Scientist: The target is the FAS1-like dehydratase domain-containing protein from Actinomycetota.
Target sequence: MALSAEFLGRTYRADAAHIVSADEVRAFLHAIGEPSGDIAPPTFAIKLALAESESVMKSPELGLDWSRVVHGDQRFEYHRPIRVGDALDCETVIDAIKSVAGNDIITTRCDLTTNSELIVRSWAVLFFRGPEK
Starting antibody Fv, HC then LC: VH: DVQLQESGPSLVKPSQTLSLTCSVTGDSIERKKWSWIRKFPGNRLEYMGYVRYGNRAFYNPSLKSRISITRDTSKNQYYLDLNSVTTEDTATYYCANGSLEYWGQGTLVTVSA VL: DIVLTQSPATLSVTPGNSVSLSCRASQSVYGNLHWYQQKSHESPRLLIKYASTLMSGIPSRFSGSGSGTDFTLSINSVETEDFGMYFCQQDQERPWTFGGGTKLEIK

Predicted complex (target, then binder):
Amino acid sequence: MALSAEFLGRTYRADAAHIVSADEVRAFLHAIGEPSGDIAPPTFAIKLALAESESVMKSPELGLDWSRVVHGDQRFEYHRPIRVGDALDCETVIDAIKSVAGNDIITTRCDLTTNSELIVRSWAVLFFRGPEK
Amino acid sequence: DVQLQESGPSLVKPSQTLSLTCSVTGDSIERKKWSWIRKFPGNRLEYMGYVRYGNRAFYNPSLKSRISITRDTSKNQYYLDLNSVTTEDTATYYCANGSLEYWGQGTLVTVSA
Amino acid sequence: DIVLTQSPATLSVTPGNSVSLSCRASQSVYGNLHWYQQKSHESPRLLIKYASTLMSGIPSRFSGSGSGTDFTLSINSVETEDFGMYFCQQDQERPWTFGGGTKLEIK
Repeated sequence: MALSAEFLGRTYRADAAHIVSADEVRAFLHAIGEPSGDIAPPTFAIKLALAESESVMKSPELGLDWSRVVHGDQRFEYHRPIRVGDALDCETVIDAIKSVAGNDIITTRCDLTTNSELIVRSWAVLFFRGPEK
Repeated sequence: DVQLQESGPSLVKPSQTLSLTCSVTGDSIERKKWSWIRKFPGNRLEYMGYVRYGNRAFYNPSLKSRISITRDTSKNQYYLDLNSVTTEDTATYYCANGSLEYWGQGTLVTVSA
Repeated sequence: DIVLTQSPATLSVTPGNSVSLSCRASQSVYGNLHWYQQKSHESPRLLIKYASTLMSGIPSRFSGSGSGTDFTLSINSVETEDFGMYFCQQDQERPWTFGGGTKLEIK
């Protein structure tokens, strides 16, 4: 089922800021085998952005069938490192909608900002397969 | 359930500062955005601004030089200060959460000599 | 600033009939348009978020449609409890703005 073009450009804003704690950065660095520190690596930022954007895209009003999802390409713009103490506002936009051979290709953009300063912009391509015969 | 309640004076003289308090129960104000909105006579609504983590704020540019929104997380309260008021600032003032889903009951503030 | 123009300013209706309220934006707000009801001596109540998503606890006789610049709030079979003011609000672009409102009153 194709996602309607009326959803294009919708912006979903998280109600709560994500406060980057020393504990979560330490745990992430430890899990990937890096030394402790107060600077989160880029993969931390991408993980946060994907988690938020997927939560938005799973909203029932979008009517997307997540049993048919295939995750496609990801790309990001990294404007500065995330540091312990950053208060990250998250904004998710349905940036593109395409239909090809009965399948929907949706690009989400997730922006992590603090006090209106863009820190990370992440794009994720989601491929929703149409029903098959 | 999140509940918000405005408090403060109902009458303020021109050129003075209008100061209001919003008391929030049922949720912590620490990580979220908290808004002020006002409704003028004649049913016109104006979004005034919000405060968020780190005491950072957004202000409607129409009010930028006169408005301050601050918070006290230990009291779970946030505040509106509107400087140099005129009779045109007479309105019902509402506090609300960041998504404007939960609103206080509103408080009428009259600016009169 | 994005201007939201609501029409009509006043809409008189007999209970049981259906109505549609219009909100037109001065530029595209995509789907970032929300609808509020405000009854006398009450605070605004969010009815519909993102043009068409009915909030929990709002009667199903309310519905919303539209995208871009033209939006409609529909009430099927108006009940006496529905009379009051209706506002649209956009949060696509700061400062966030409200429409001028439509007063729904008994005919």
Every structure discussed here is modelled, and every effect on binding is a computed forecast, not a measurement.

Scientist: Step 1 is LC Tyr30Phe/LC Gln92Lys, with residues counted straight along each chain. What do the old residues do?

Colleague: LC Tyr30, in CDR1, packs against the target's Gly9. LC Gln92, in CDR3, hydrogen-bonds through its backbone to the target's Arg13. Together the changes are predicted to stabilize the complex by a large margin, so both enter the reference. Phe30 keeps the Gly9 packing. Lys92 keeps the backbone bond, and its side chain adds bonds to Thr11 and the backbone of Gly9. Those extra polar contacts are a likely reason, though the pair was not separated.

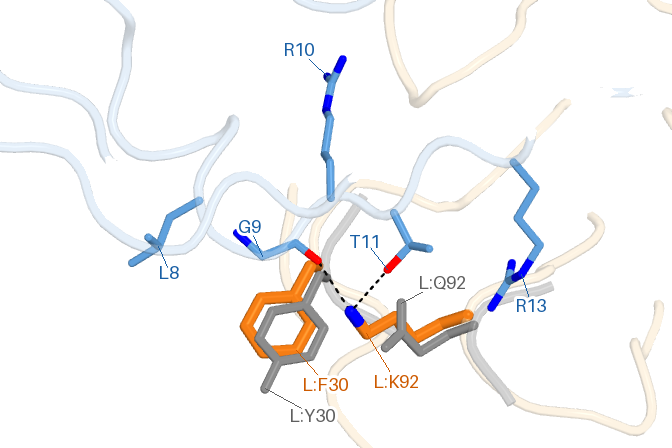
LC Gln92Lys and LC Tyr30Phe beside the target's Gly9, Thr11 and Arg13, with the old side chains gray, the new ones orange and the target's residues blue. In every panel, a dashed line is a polar contact in that particular model; some don't hold up in repeat predictions, and the text doesn't count them.

Scientist: Step 2 is HC Tyr53Lys/LC Tyr50Thr/LC Thr53Asn, all in CDR2 loops. What is at stake?

Colleague: HC Tyr53 packs on the target's Ile19 and Ala87. LC Tyr50 packs on Arg10 and Tyr12 and gives Arg10 a backbone hydrogen bond, while LC Thr53 only grazes Glu61. Computed binding goes down sharply, and the reference stays put. The model doesn't settle on a placement for the variant, so there are no new contacts to read. Losing two aromatic rings at once is a plausible cause.

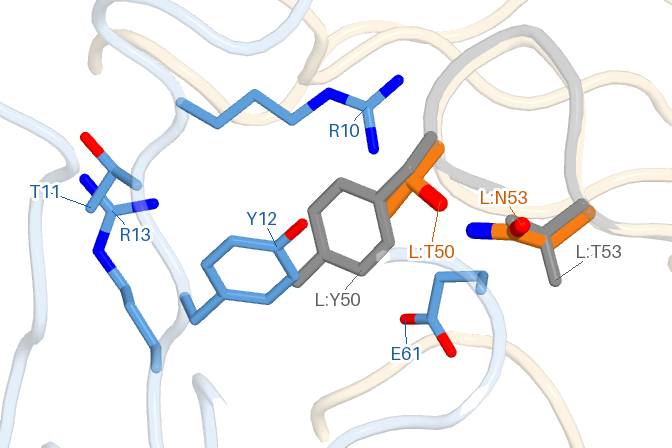
LC Tyr50Thr and LC Thr53Asn, laid onto the earlier design's pose, near the target's Arg10, Tyr12 and Glu61.

Scientist: Step 3 is HC Asn55Gly/LC Arg94Tyr/LC Trp96Phe. Do these touch the target?

Colleague: HC Asn55, in CDR2, has no steady contact. In LC CDR3, Arg94 sits near the target's Arg13, positive beside positive, and Trp96 packs on that same arginine. The set is expected to be a stronger binder, a clear gain, and all three changes are carried forward. Yet Tyr94 and Phe96 make only slight contact with Arg13. Relief from the like charges may outweigh the thinner packing, but the set doesn't isolate that.

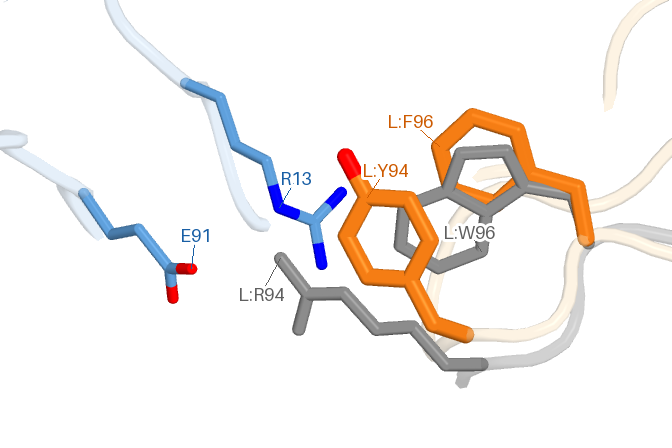
LC Arg94Tyr and LC Trp96Phe near the target's Arg13 and Glu91.

Scientist: Step 4 is LC Phe30Met/LC Gly31Tyr/LC Asp91Ile. What does each old residue contribute?

Colleague: Phe30 packs on the target's Gly9, its CDR1 neighbor Gly31 brushes Glu6 and Arg10, and Asp91, in CDR3, bonds to Arg13 through its backbone. The trio is predicted to destabilize the complex badly, so the reference keeps its residues. Met30 reaches Leu8 and Gly9, Tyr31 packs on Ala5 and Glu6, and Ile91 retains the backbone bond. Elsewhere, LC Lys92 loses its side-chain bonds to Gly9 and Thr11. That loss may outweigh the added packing and a few new contacts.

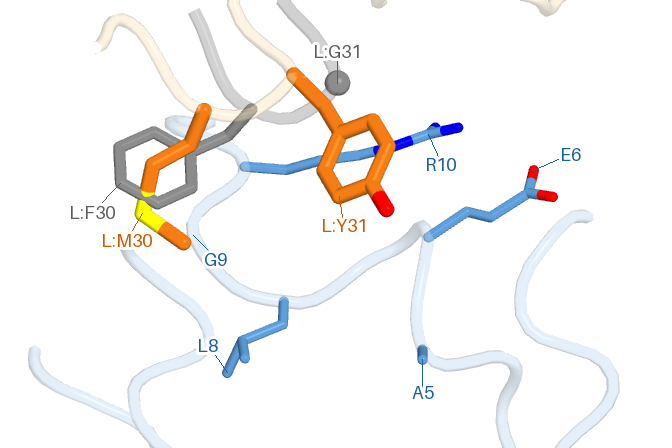
LC Gly31Tyr and LC Phe30Met around the target's Ala5, Glu6, Leu8 and Gly9.

Scientist: Step 5 is LC Asn32Thr/LC Asp91Glu. Both look conservative. What do they replace?

Colleague: Asn32, in CDR1, packs on the target's Thr11 and hydrogen-bonds to its backbone through the side chain. Asp91 offers Arg13 its backbone bond. Even so, the pair is expected to hurt a great deal, and neither change is kept. No reliable arrangement emerges for the variant. Thr32 is shorter and lacks the amide, which may cost the Thr11 contact, but Glu91 could equally be involved.

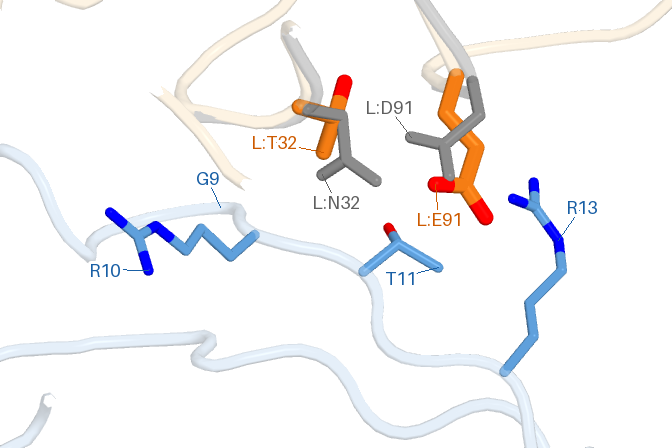
LC Asn32Thr and LC Asp91Glu, laid onto the earlier design's pose, near the target's Thr11 and Arg13.

Scientist: Step 6 is LC Phe30Leu/LC Tyr94His. What changes there?

Colleague: Phe30 covers the target's Gly9, and Tyr94 has a light touch on Arg13. Computed binding falls steeply, leaving the reference as it was. The new contacts can't be read with any confidence. Both changes remove a six-membered aromatic ring, which may matter, but such light contacts don't really explain so large a drop.

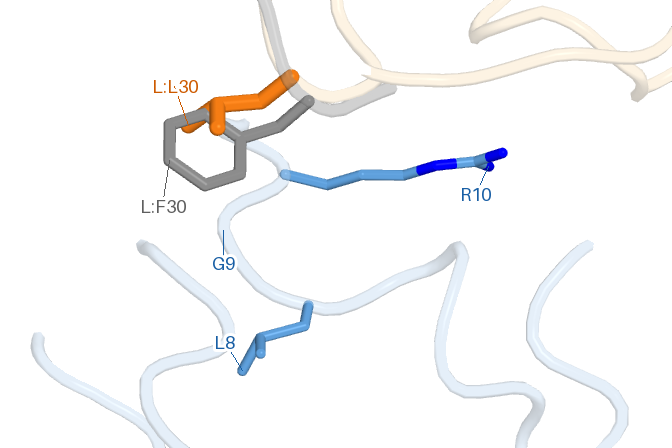
LC Phe30Leu near the target's Leu8, Gly9 and Arg10.

Scientist: Step 7 is LC Gly31Asn/LC Asn32Asp, side by side in CDR1. And here?

Colleague: Gly31 lies close to the target's Glu6 and Arg10 without firm contact, while Asn32 holds Thr11 by packing and a side-chain bond to its backbone. The double change is predicted to be a much weaker binder, and it is dropped. Its pose is unresolved. One possibility is that Asp32, having swapped an amide for a negative charge, can't replace what Asn32 does.

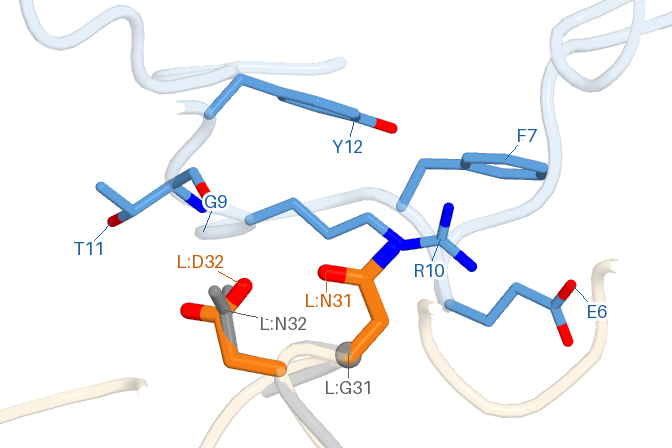
LC Asn32Asp and LC Gly31Asn, laid onto the earlier design's pose, near the target's Glu6, Arg10 and Thr11.

Scientist: Step 8 is HC Arg31Gln/LC Tyr50Arg/LC Phe96Leu. What do the old side chains hold?

Colleague: HC Arg31, in CDR1, packs on the target's Ile19 and shares a backbone-to-backbone hydrogen bond with Ala17. LC Tyr50 packs on Arg10 and Tyr12, with its backbone bonded to Arg10. LC Phe96 just meets Arg13. The forecast is a heavy loss of binding, so the reference stands. No dependable contacts appear. Arg50 gives up an aromatic ring and puts positive charge near Arg10, a plausible problem among three changes.

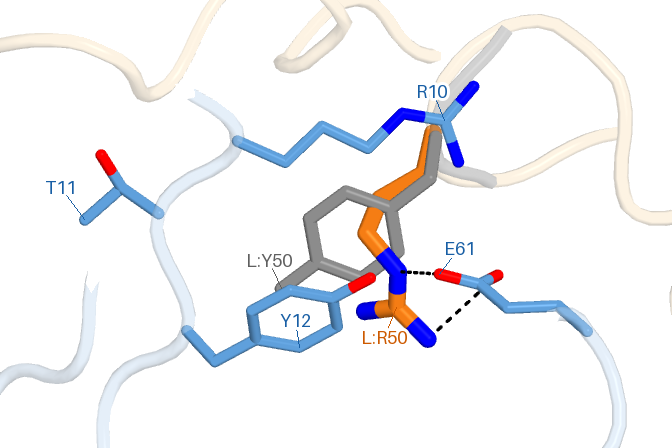
LC Tyr50Arg near the target's Arg10, Tyr12 and Glu61.

Scientist: Step 9 is LC Tyr50Asp/LC Ser52Arg. Does a negative charge suit Arg10 better?

Colleague: It starts from the same Tyr50 contacts, plus a faint one between Ser52 and the target's Glu6. Opposite charges ought to attract at both places, yet the pair is expected to destabilize the complex strongly, and the reference is unchanged. The model can't place it convincingly. Since Arg50 and Asp50 both sit in losing sets, charge alone is a poor explanation; the missing aromatic ring is common to both.

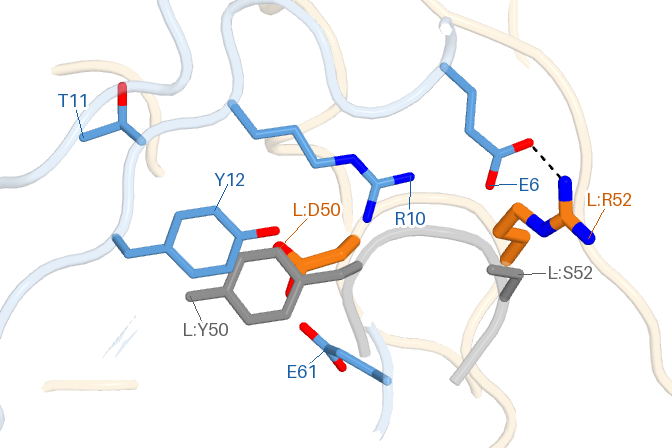
LC Tyr50Asp and LC Ser52Arg near the target's Glu6, Arg10, Tyr12 and Glu61.

Scientist: Step 10 is HC Arg31Lys/HC Arg52His/LC Thr53Asp. What are the starting contacts?

Colleague: HC Arg31 is as before. HC Arg52, in CDR2, forms a salt bridge with the target's Asp89 and a hydrogen bond to Asn115, and LC Thr53 hydrogen-bonds to Glu61. This set is predicted to stabilize the complex, a clear improvement, and all of it joins the reference. Lys31 preserves both contacts, and His52 keeps a hydrogen bond to Asp89. Asp53 gains a salt bridge with Arg10, a likely benefit, although it also sits near the like-charged Glu61.

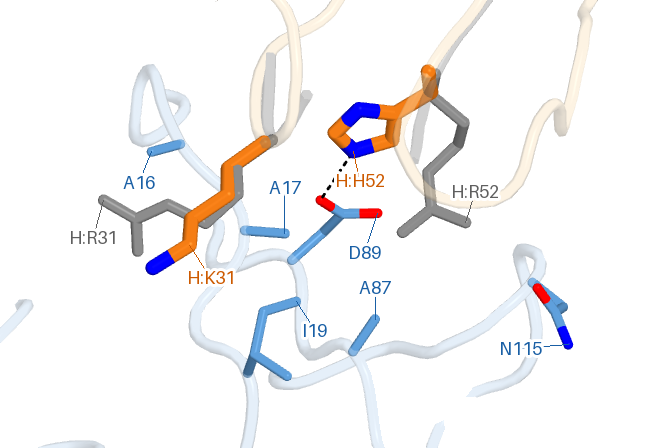
HC Arg31Lys and HC Arg52His near the target's Ala17, Ile19, Asp89 and Asn115.

Scientist: Step 11 is HC Tyr53Trp/LC Tyr50Leu/LC Lys92Pro. Could a bigger ring help on the heavy chain?

Colleague: HC Tyr53 packs on the target's Ile19 and Ala87, LC Tyr50 on Arg10 and Tyr12, and LC Lys92 bonds to Gly9, Thr11 and Arg13. Computed binding drops heavily, so nothing carries over. The contacts are undefined in the model. Pro92 has no charged side chain to replace the lysine's bonds, which may contribute. Trp53 can't be judged alone.

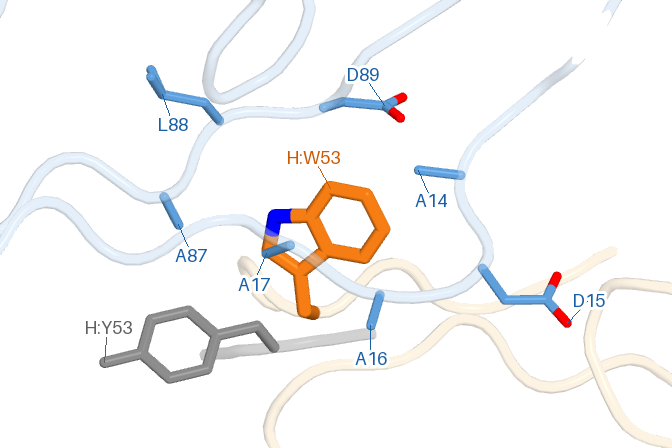
HC Tyr53Trp near the target's Ala17, Ala87 and Asp89.

Scientist: Step 12 is HC Lys33Trp/HC Tyr53Asn/LC Tyr94Met. What is being replaced?

Colleague: HC Lys33, in CDR1, comes near the target's Asp15 with little contact. HC Tyr53 has its Ile19 and Ala87 packing, and LC Tyr94 touches Arg13 lightly. The outcome is expected to be a far weaker binder, and the reference holds. No trustworthy pose is available. Asn53 is small and polar where Tyr53 lay against nonpolar side chains, a reasonable suspect.

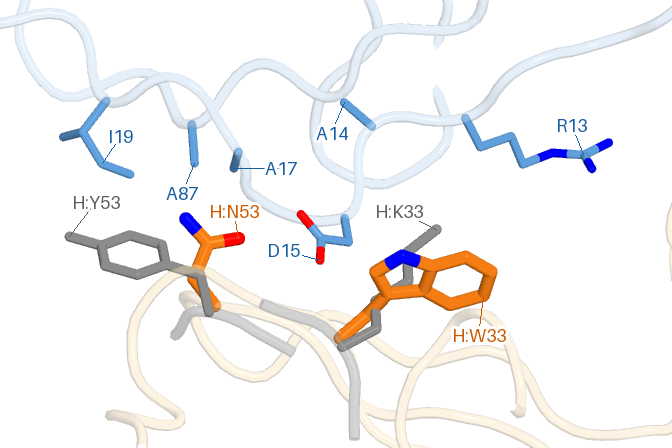
HC Tyr53Asn and HC Lys33Trp near the target's Asp15, Ile19 and Ala87.

Scientist: Step 13 is HC Tyr53Lys/LC Gly31Asn/LC Ser52Asp. Are the light-chain positions important?

Colleague: Gly31 and Ser52 each make only marginal contact with the target's Arg10; HC Tyr53 has the firmer packing. The three changes are predicted to hurt severely and are left out. The modelled placement is too uncertain to interpret. Lys53 puts a charge where an aromatic ring met Ile19 and Ala87, which may be part of the trouble.

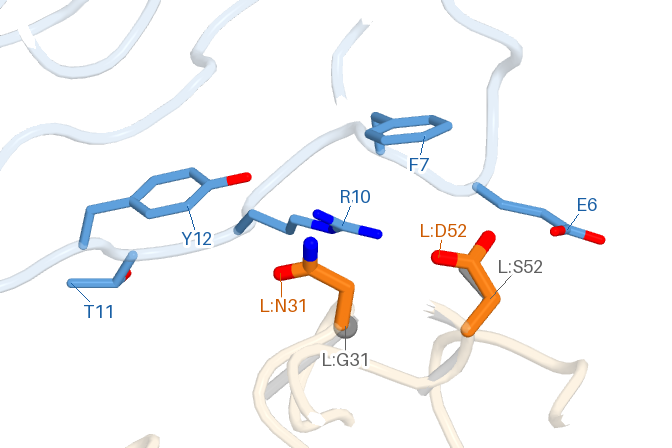
LC Gly31Asn and LC Ser52Asp, laid onto the earlier design's pose, near the target's Glu6 and Arg10.

Scientist: Step 14 is HC Lys32Asn/HC Lys33Tyr/LC Lys49His. What do these lysines face?

Colleague: Acidic residues, largely. HC Lys32 packs on the target's Asp15 and Ala16, HC Lys33 is near Asp15, and LC Lys49, in the framework, forms a salt bridge with Glu61. Computed binding goes down by a wide margin, and the lysines stay in the reference. The variant's contacts remain unclear. Less positive charge opposite Asp15 and Glu61 is a likely cause.

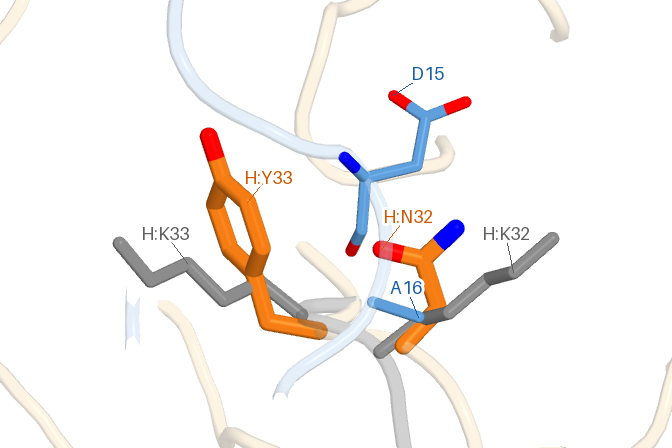
HC Lys32Asn and HC Lys33Tyr, laid onto the earlier design's pose, near the target's Asp15 and Ala16.

Scientist: Step 15 is HC Arg56Lys/LC Tyr50Gly. What do they give up?

Colleague: HC Arg56, in CDR2, packs on and hydrogen-bonds to the target's Asn115, and LC Tyr50 keeps its usual hold on Arg10 and Tyr12. The pair is expected to be a weaker binder, plainly though not drastically, so the reference doesn't move. Lys56 still packs but loses its bond. Gly50 retains the backbone bond without the packing. LC Asp53 also loses its salt bridge with Arg10, while LC Ser52 gains a bond to Glu6. Overall, the lost contacts probably weigh more.

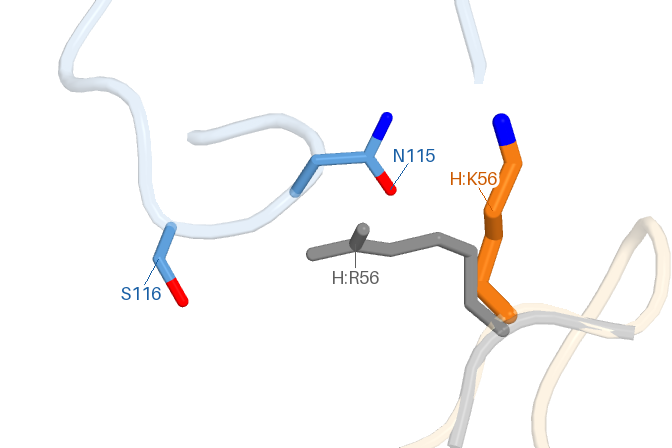
HC Arg56Lys near the target's Asn115 and Ser116.

Scientist: Step 16 is HC Lys33Asp/LC Phe30Leu/LC Tyr50Met. Can greasy side chains stand in for the rings?

Colleague: Phe30 lies on the target's Gly9, Tyr50 on Arg10 and Tyr12, and HC Lys33 is close to Asp15. The set is predicted to destabilize the complex greatly, and the reference is kept. Again, no firm contacts can be assigned. Asp33 would set negative charge near negative Asp15, a probable handicap, but the two lost rings may matter as well.

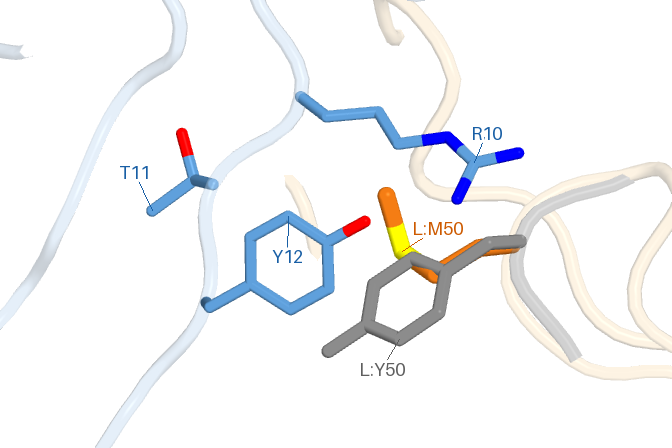
LC Tyr50Met, laid onto the earlier design's pose, near the target's Arg10 and Tyr12.

Scientist: Step 17 is LC Tyr50Phe/LC Asp53Trp/LC Lys92His. This one keeps a ring at 50. What else is involved?

Colleague: Asp53 has its salt bridge with the target's Arg10 and packs on Glu61, and Lys92 has its bonds to Gly9, Thr11 and Arg13. Computed binding goes down, a plain loss, and the reference is retained. Phe50 still packs on Arg10 and Tyr12, but its backbone bond is gone. Trp53 packs on Pro60 and Glu61 without the salt bridge, and His92 keeps only the backbone bond to Arg13. The lost polar contacts are the likely reason.

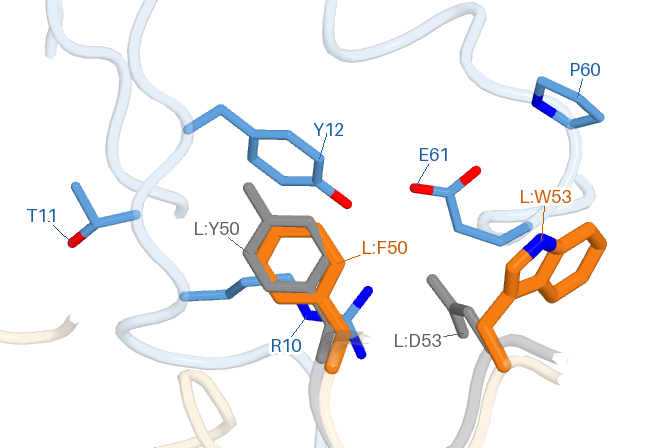
LC Tyr50Phe and LC Asp53Trp near the target's Arg10, Tyr12, Pro60 and Glu61.

Scientist: Which design is the overall best, then?

Colleague: The reference set at step 10, which combines the changes from steps 1, 3 and 10. It is predicted to bind far better than the start.
Final sequence, HC then LC: VH: DVQLQESGPSLVKPSQTLSLTCSVTGDSIEKKKWSWIRKFPGNRLEYMGYVHYGGRAFYNPSLKSRISITRDTSKNQYYLDLNSVTTEDTATYYCANGSLEYWGQGTLVTVSA VL: DIVLTQSPATLSVTPGNSVSLSCRASQSVFGNLHWYQQKSHESPRLLIKYASDLMSGIPSRFSGSGSGTDFTLSINSVETEDFGMYFCQQDKEYPFTFGGGTKLEIK

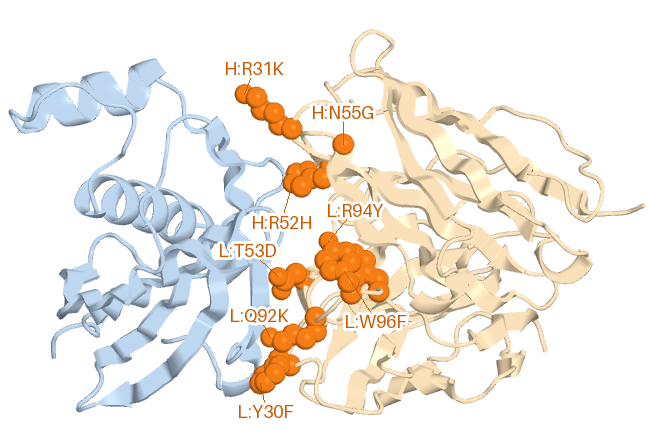
The whole final complex, with the target pale blue, the binder pale orange and the side chains that differ from the start shown as orange spheres.

Scientist: What does this target want from a binder?

Colleague: The predictions favor aromatic rings at LC 50 and HC 53. Tyr50 packs on the target's Arg10 and Tyr12, and Tyr53 on Ile19 and Ala87. Every set that replaced either one lost, including those with Phe50 or Trp53, so tyrosine is the safer choice, though neither position was tested alone. Phe at LC 30 suits Gly9; sets with Leu or Met there lost.

Polar side chains matter along the strand from Gly9 to Arg13. LC Asn32 holds Thr11, and LC Lys92 reaches Gly9 and Thr11. Thr or Asp at 32, and Pro or His at 92, appear only in losing sets.

Charge should complement the target. Lysines at HC 32, HC 33 and LC 49 suit the acidic Asp15 and Glu61, and LC Asp53 suits Arg10. At HC 31, Lys serves in the best design, while Gln came in a losing set. HC His52 can bond to Asp89, and HC Arg56 to Asn115.

What to avoid, with the doubt that grouped changes leave: arginine at LC 94 beside the target's Arg13, acid at HC 33 facing Asp15, and replacements for LC Gly31, Ser52 or Asp91, none of which appears in a winning set. Matching charge isn't enough by itself, as LC Tyr50Asp suggests; the packing has to survive too.